Researcher: A small helical binder has to cover exposed greasy side chains while accommodating the charges around them. That is the problem posed by this site on a helix-turn-helix domain-containing protein from Bacteroidota.

Target: MDTLLGVYLDKLNINKAKVSRAIGIKRQRISDLCNKKNAKPSPEEYYKIVLATILLDNKSENEFNNSFDEVFPERPKVDFLSDSIHLSQESRFIRRHFLTQTTIEKEIKMSDGKISRLGSEDVKEVLAVELICFIEGLGLDVLKTFKEIYGDLVLSSDSED

Starting minibinder: NKRELFEEILRAFINFLRFLRKKGRLSESLLERLMERFYKIAKKFGGDYEEEAEKAFEEFEKE

Structure prediction before any mutation:
């Protein structure tokens, strides 16, 4: 495994074909996330792949929140409620945050100039690590928040059991 | 700049609320809980920032 995500999933005895069937993500995409260092998971991919792998390994879903230190050990740990907010760290994190302007906003701003105030409706280029850091910065439980965004994970029925 | 940082955080938070609403996952009780959390953040930045957050939330709710 060539990525930290891949190393972590190996510890959970991932069966990529079984996970792919259970959550509807192509096996090749799961393999790329495990083996290609420039393949980075979206928040939905991280939620589904990691949580399904945990559950299929017969572990508590609470392990999901323990995964971040293993998969993203160098992520910025920002606490927006801290009395001593460090401006340069927060500034670098926020500029990369998935919930800010997109490429589409930049193109529209060049032609109209007013659209930037309305914000972006498209967040599809957001990375899992960016959403995790933002939720942690708010002091919220990451697994609970992911469930609120994407719904409870329902593994596909396996009549082959 | 402290104000610039706060406004970046506020915009990210509003876009987070938009994302939840787009997914059909932003109940009234969840919105109240999230806004209450953000007011704590605004309070840490200083007094004027709570009013700025309130105006942004009013605008979001009109959308």
């Amino acid at each position: 495994m060539d990525t930290l995500l891949g190393v972590y999933l190996d510890k959970l005895n991932i069966n990529k074909a079984k996970v792919s069937r259970a959550i509807g993500i192509k096996r090749q995409r799961i393999s790329d996330l495990c083996n290609k260092k420039n393949a980075k998971p979206s928040p939905e991919e991280y939620y589904k792949i990691v949580l399904a792998t945990i559950l299929l390994d017969n572990k508590s879903e609470n392990e999901f929140n323990n995964s971040f230190d293993e998969v993203f050990p160098e992520r910025p740990k920002v606490d927006f409620l801290s009395d001593s907010i460090h401006l340069s760290q927060e500034s670098r994190f926020i500029r990369r945050h998935f919930l800010t302007q997109t490429t589409i906003e930049k193109e529209i701003k060049m032609s109209d100039g007013k659209i930037s105030r309305l914000g972006s409706e498209d967040v599809k280029e957001v990375l899992a690590v960016e959403l995790i850091c933002f939720i942690e910065g708010l002091g919220l439980d990451v697994l609970k928040t992911f469930k609120e965004i994407y719904g409870d994970l329902v593994l596909s029925s396996d009549s082959e059991d | 700049n402290k104000r610039e940082l706060f406004e970046e955080i506020l915009r990210a938070f509003i876009n987070f609320l938009r994302f939840l609403r787009k997914k059909g996952r932003l109940s009234e009780s969840l919105l109240e809980r999230l806004m209450e959390r953000f007011y704590k953040i605004a309070k840490k930045f200083g007094g004027d920032y709570e009013e700025e957050a309130e105006k942004a939330f009013e605008e979001f709710e009109k959308e």

Modeller: Every structure and binding outcome here is computed, not measured. Substitutions are always in the binder, and each round is compared with the best design so far.

Researcher: Binder K22, in helix 1, grazes target E121. R33, in helix 2, forms a salt bridge with target E148 near the like-charged K144. Would K22E with R33M make predicted binding worse or better?

Modeller: Far worse. The binder shifts, with E22 only brushing target I104 and M33 brushing L140. Losing the salt bridge may contribute, but the substitutions aren't separated.

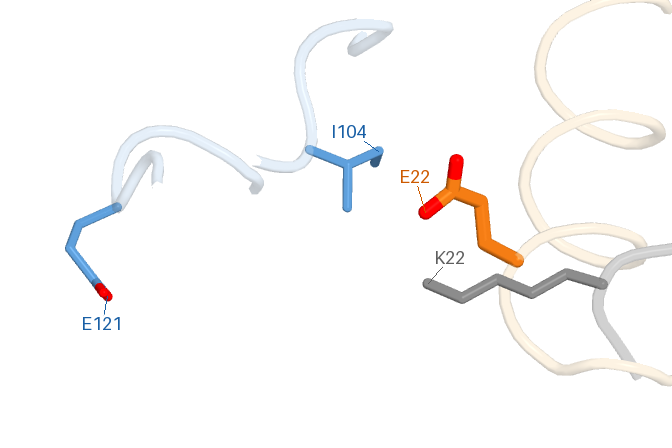
K22E near target I104 and E121, with the old side chain gray, the new one orange and target residues blue. Each close-up shows one of several predicted models, with close polar atoms joined by dashes; some don't hold up in repeat predictions, and the text doesn't count them.

Researcher: In helix 1, I9 rests against target F80 and I94, R18 grazes L118, and F19 has no steady partner. Is I9M, R18Y and F19I a predicted upgrade?

Modeller: No, a large downgrade, with no reliable placement on the target. Flexible methionine may fit the greasy patch less well than branched isoleucine, though any of the three could be responsible.

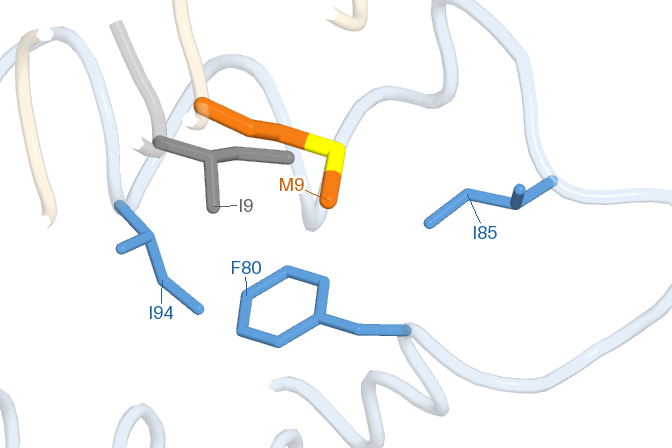
I9M with target F80, I85 and I94.

Researcher: A12 lightly touches target L99 and F134. Does A12Y, with R18Y at the L118 contact and R33L at the E148 bridge, sacrifice predicted strength?

Modeller: Yes, heavily, and the binding position becomes uncertain. Tyrosine might crowd position 12, and leucine cannot form a salt bridge, but neither effect is isolated.

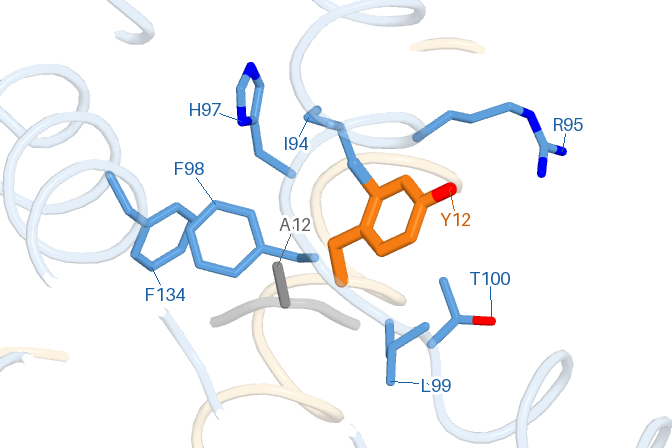
A12Y with target I94, F98, L99 and F134.

Researcher: L10 has no steady partner, while R11 and N15 skim target L99. I'm curious whether L10A, R11G and N15F leave the modelled target held more firmly.

Modeller: Yes, more firmly, and all three carry forward. The binder shifts, and its F15 and F16 both gain contact with target V126. A10 and G11 have no steady partners. Covering valine with an aromatic ring plausibly helps, although the credit belongs to the set.

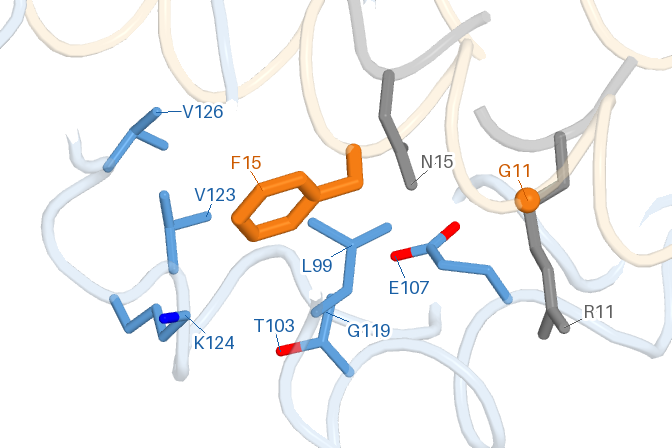
N15F and R11G with target L99, V123 and V126.

Researcher: F16 now lies against target V126, E130, L131 and F134, while A53, in helix 3, has no steady contact. Would F16H with A53Q be predicted to bind worse or better?

Modeller: Far worse, with no dependable arrangement. I suspect the smaller, more polar histidine suits this largely hydrophobic patch poorly.

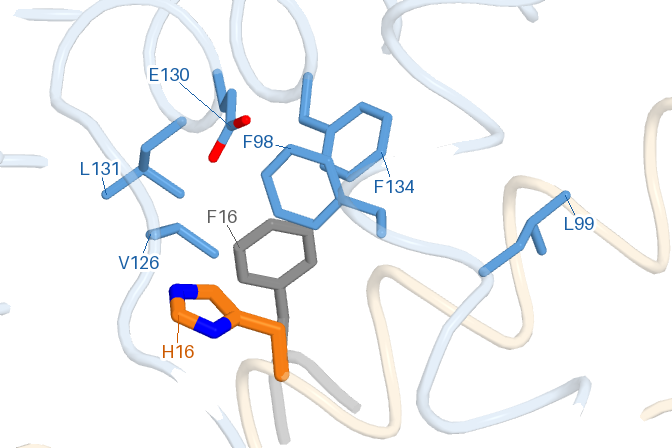
F16H with target V126, E130, L131 and F134.

Researcher: Is A12I alone an upgrade? The alanine makes only glancing contact with target L99 and F134.

Modeller: Yes, a predicted upgrade, and it stays. I12 nestles against target F80, I94, F98 and F134, apparently filling space that alanine leaves empty. Elsewhere, binder E7, K40 and A56 gain contacts with target M110, L81 and I115, respectively.

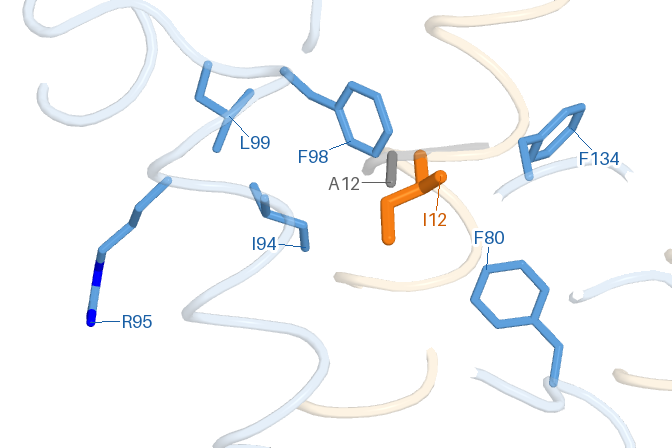
A12I with target F80, I94, F98 and F134.

Researcher: F16 sits among target F98, V126, E130, L131 and F134. F19 meets V123 and V126, and L20 meets I149. Do F16M, F19L and L20H sacrifice predicted strength?

Modeller: Yes, a great deal, and no trustworthy complex emerges. Removing two aromatic rings while adding a polar one probably disrupts helix 1's hydrophobic face.

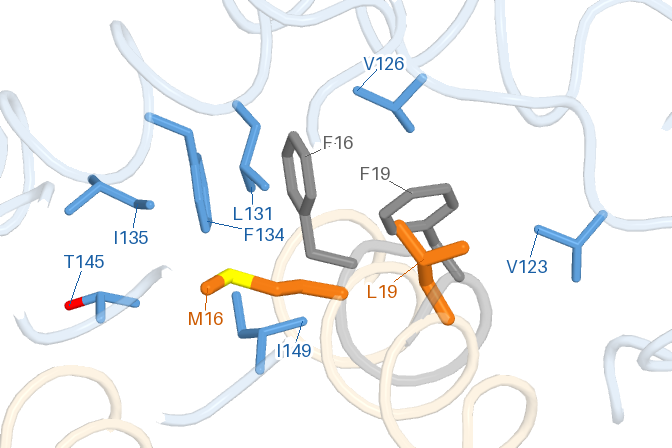
F16M and F19L with target V123, V126, L131 and F134.

Researcher: R25, in the loop, pairs with target E44 and leans on I149 and Y150. I41, in helix 2, covers target F80 and L81. Do R25I and I41K give a firmer predicted hold?

Modeller: No, far less firm, with the placement unresolved. One removes a salt bridge and the other brings a charge to a greasy patch, so either could hurt.

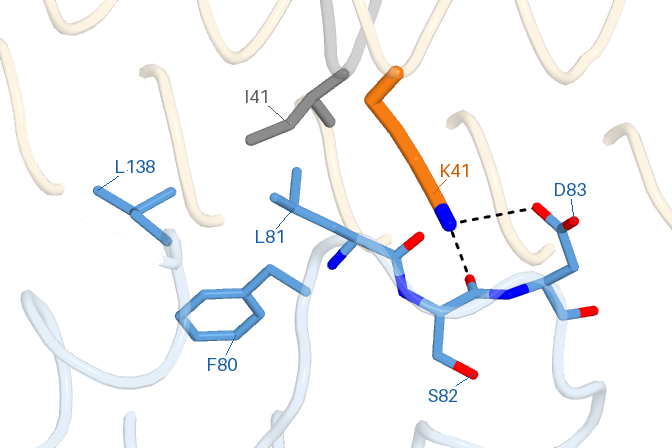
I41K with target F80, L81 and D83.

Researcher: G11 just reaches target L118, and L34 brushes L138 and L140. Would G11L with L34Q worsen or improve predicted binding?

Modeller: It worsens sharply, leaving no credible docking. Such light contacts don't explain that, though crowding at 11 or disturbed binder folding at 34 is possible.

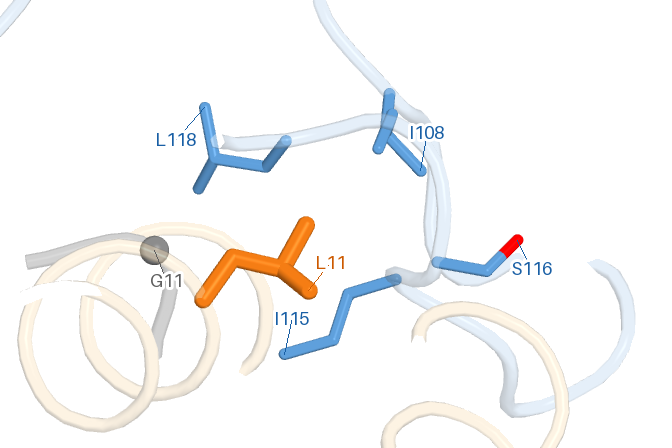
G11L, laid onto the earlier design's pose, with target I108, I115 and L118.

Researcher: K23 forms a salt bridge with target E125. R37 lies along L138 and L140 and hydrogen-bonds to the L138 backbone. Is K23N with R37W an upgrade?

Modeller: No, a large predicted downgrade, without a convincing bound position. Asparagine gives up the charge pair, and rigid tryptophan may be unable to follow arginine's path to the backbone.

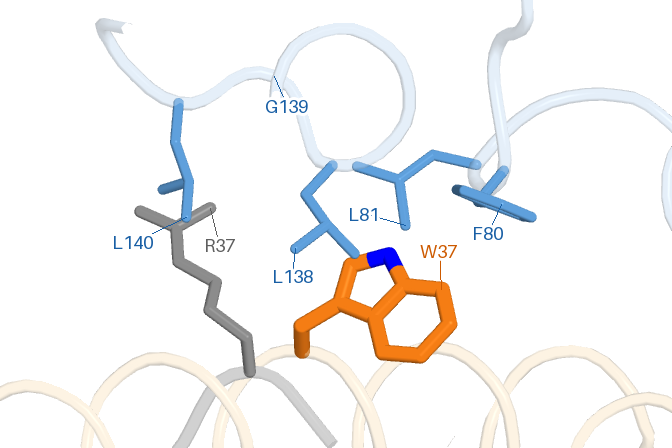
R37W with target L138, G139 and L140.

Researcher: L5 touches target I85 and L87, and K22 now rests on V123. Do L5V and K22R sacrifice predicted strength?

Modeller: No, it improves, and both are kept. V5 meets target H86, while R22 only grazes V123. Binder F45 gains target I85 and H86, though K40 loses L81. The shorter valine may let helix 2 approach, but it isn't tried alone.

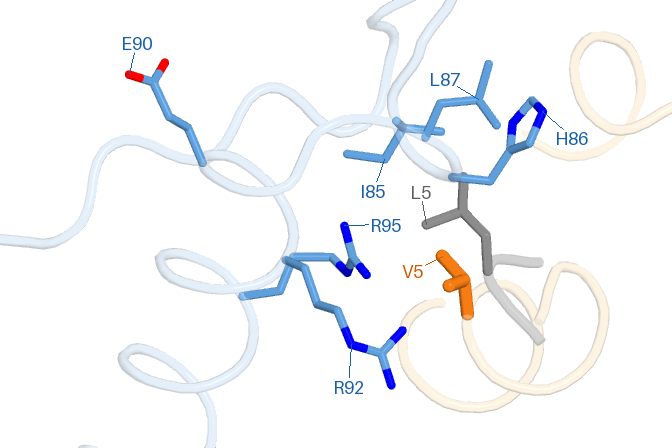
L5V with target I85, H86 and L87.

Researcher: E7 contacts target K109 and M110, hydrogen-bonding to the latter's backbone. F19 covers V126, and R37 still bonds to L138. Do E7Q, F19L and R37V hold the modelled target more firmly?

Modeller: No, much less firmly. The binder shifts and Q7 has no steady partner. L19 still meets target V126, V37 meets L138 and L140, and binder R33 gains a hydrogen bond to target T145. The lost backbone bonds may matter more than the retained packing.

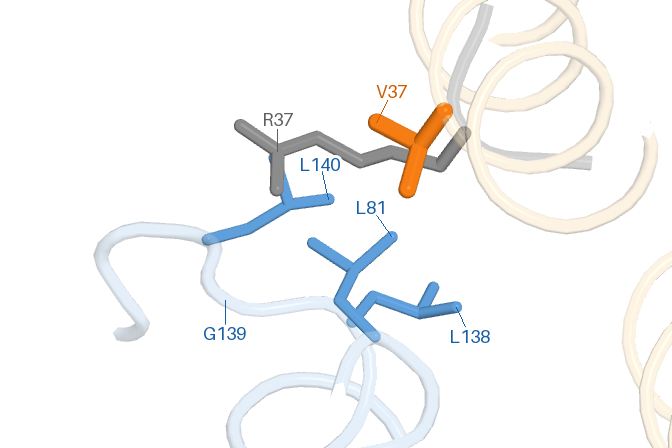
R37V with target L138, G139 and L140.

Researcher: L30 lies against target E148, with a backbone hydrogen bond. I41 covers F80 and L81, and E52, in helix 3, meets M110 and G113. Would L30A, I41G and E52D make predicted binding worse or better?

Modeller: Far worse, and the placement is unreliable. All three shorten contacting side chains, probably leaving gaps, and glycine may also loosen helix 2.

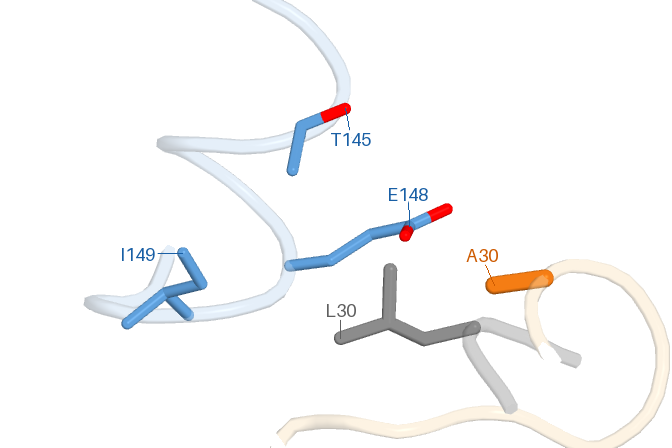
L30A with target T145, E148 and I149.

Researcher: R33 bridges to target E148, R37 bonds to L138, and E52 touches M110 and G113. Is R33N, R37I and E52S an upgrade?

Modeller: No, a predicted downgrade. N33 has no steady partner, and I37 keeps the packing but loses the hydrogen bond. S52 touches target K114 and bonds to G113's backbone, and binder K44 bonds to target L81's. These gains apparently cannot offset the losses, which include binder S29 and L30 releasing target E148.

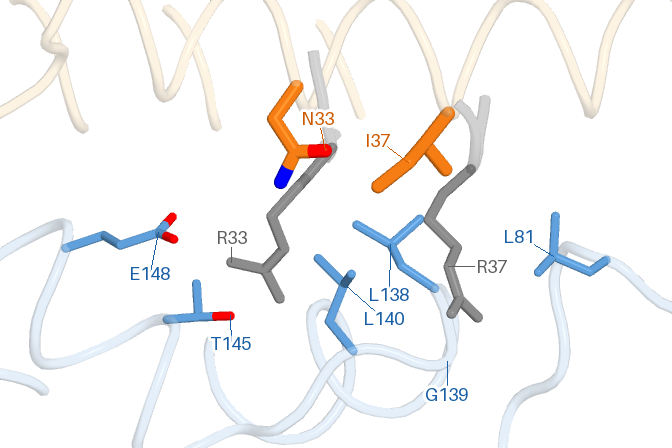
R37I and R33N with target L138, L140 and E148.

Researcher: E4 pairs with target R92, R22 grazes V123, and R33 pairs with E148. Do E4I, R22K and R33Q sacrifice predicted strength?

Modeller: No, it is roughly preserved, so the best design so far stands. I4 and K22 lack steady partners, and binder S29 and L30 again release target E148. However, Q33 hydrogen-bonds to E148, and binder R37 gains a bond to target G139's backbone. These may compensate, suggesting that neither salt bridge is essential.

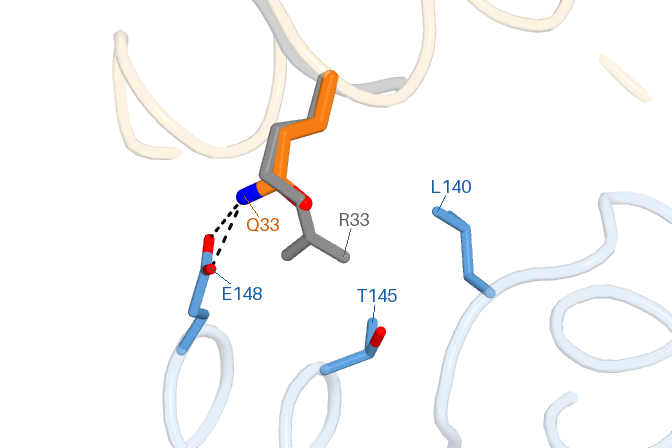
R33Q with target L140, T145 and E148.

Researcher: L30 rests against target E148 and makes that backbone hydrogen bond. Does L30N alone give a firmer predicted hold?

Modeller: No, a far weaker one. N30 bonds to E148's backbone, but leucine's packing is gone. Binder S29 loses its bond to E148, and binder F13 loses target L138. Leucine's nonpolar bulk probably helps seat both helices.

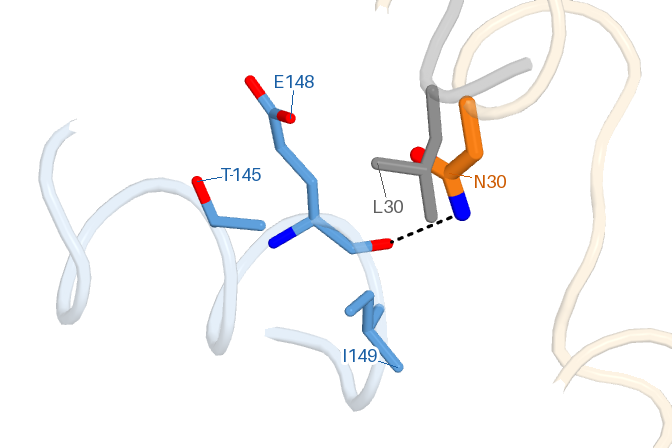
L30N with target T145, E148 and I149.

Researcher: Which design comes out best overall?

Modeller: The one carrying L5V, L10A, R11G, A12I, N15F and K22R. It is predicted to bind far better than the start, with a confidently modelled interface.

Final minibinder: NKREVFEEIAGIFIFFLRFLRRKGRLSESLLERLMERFYKIAKKFGGDYEEEAEKAFEEFEKE

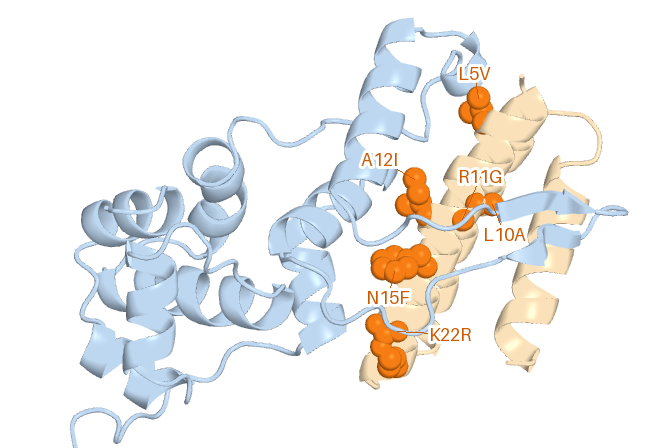
The final complex, with the target pale blue, the binder pale orange and side chains that differ from the start as orange spheres.

Researcher: What does this target want from a binder?

Modeller: The predictions favor a hydrophobic face on binder helix 1: I9 against target F80 and I85, I12 against F98, L99 and F134, and phenylalanines at 13, 15, 16 and 19 covering F134, L138, L131 and V126. On helix 2, they favor leucine at 30 and isoleucine at 41, the latter over target F80 and L81.

Around that core, they favor binder R25 pairing with target E44, binder E7 and R37 bonding to the target backbone, and a side chain at 33 that can bond to target E148. They disfavor polar or much smaller replacements at binder 16, 30 and 41, and losing arginine at 37. Only A12I and L30N are tried alone, so the other preferences are less certain.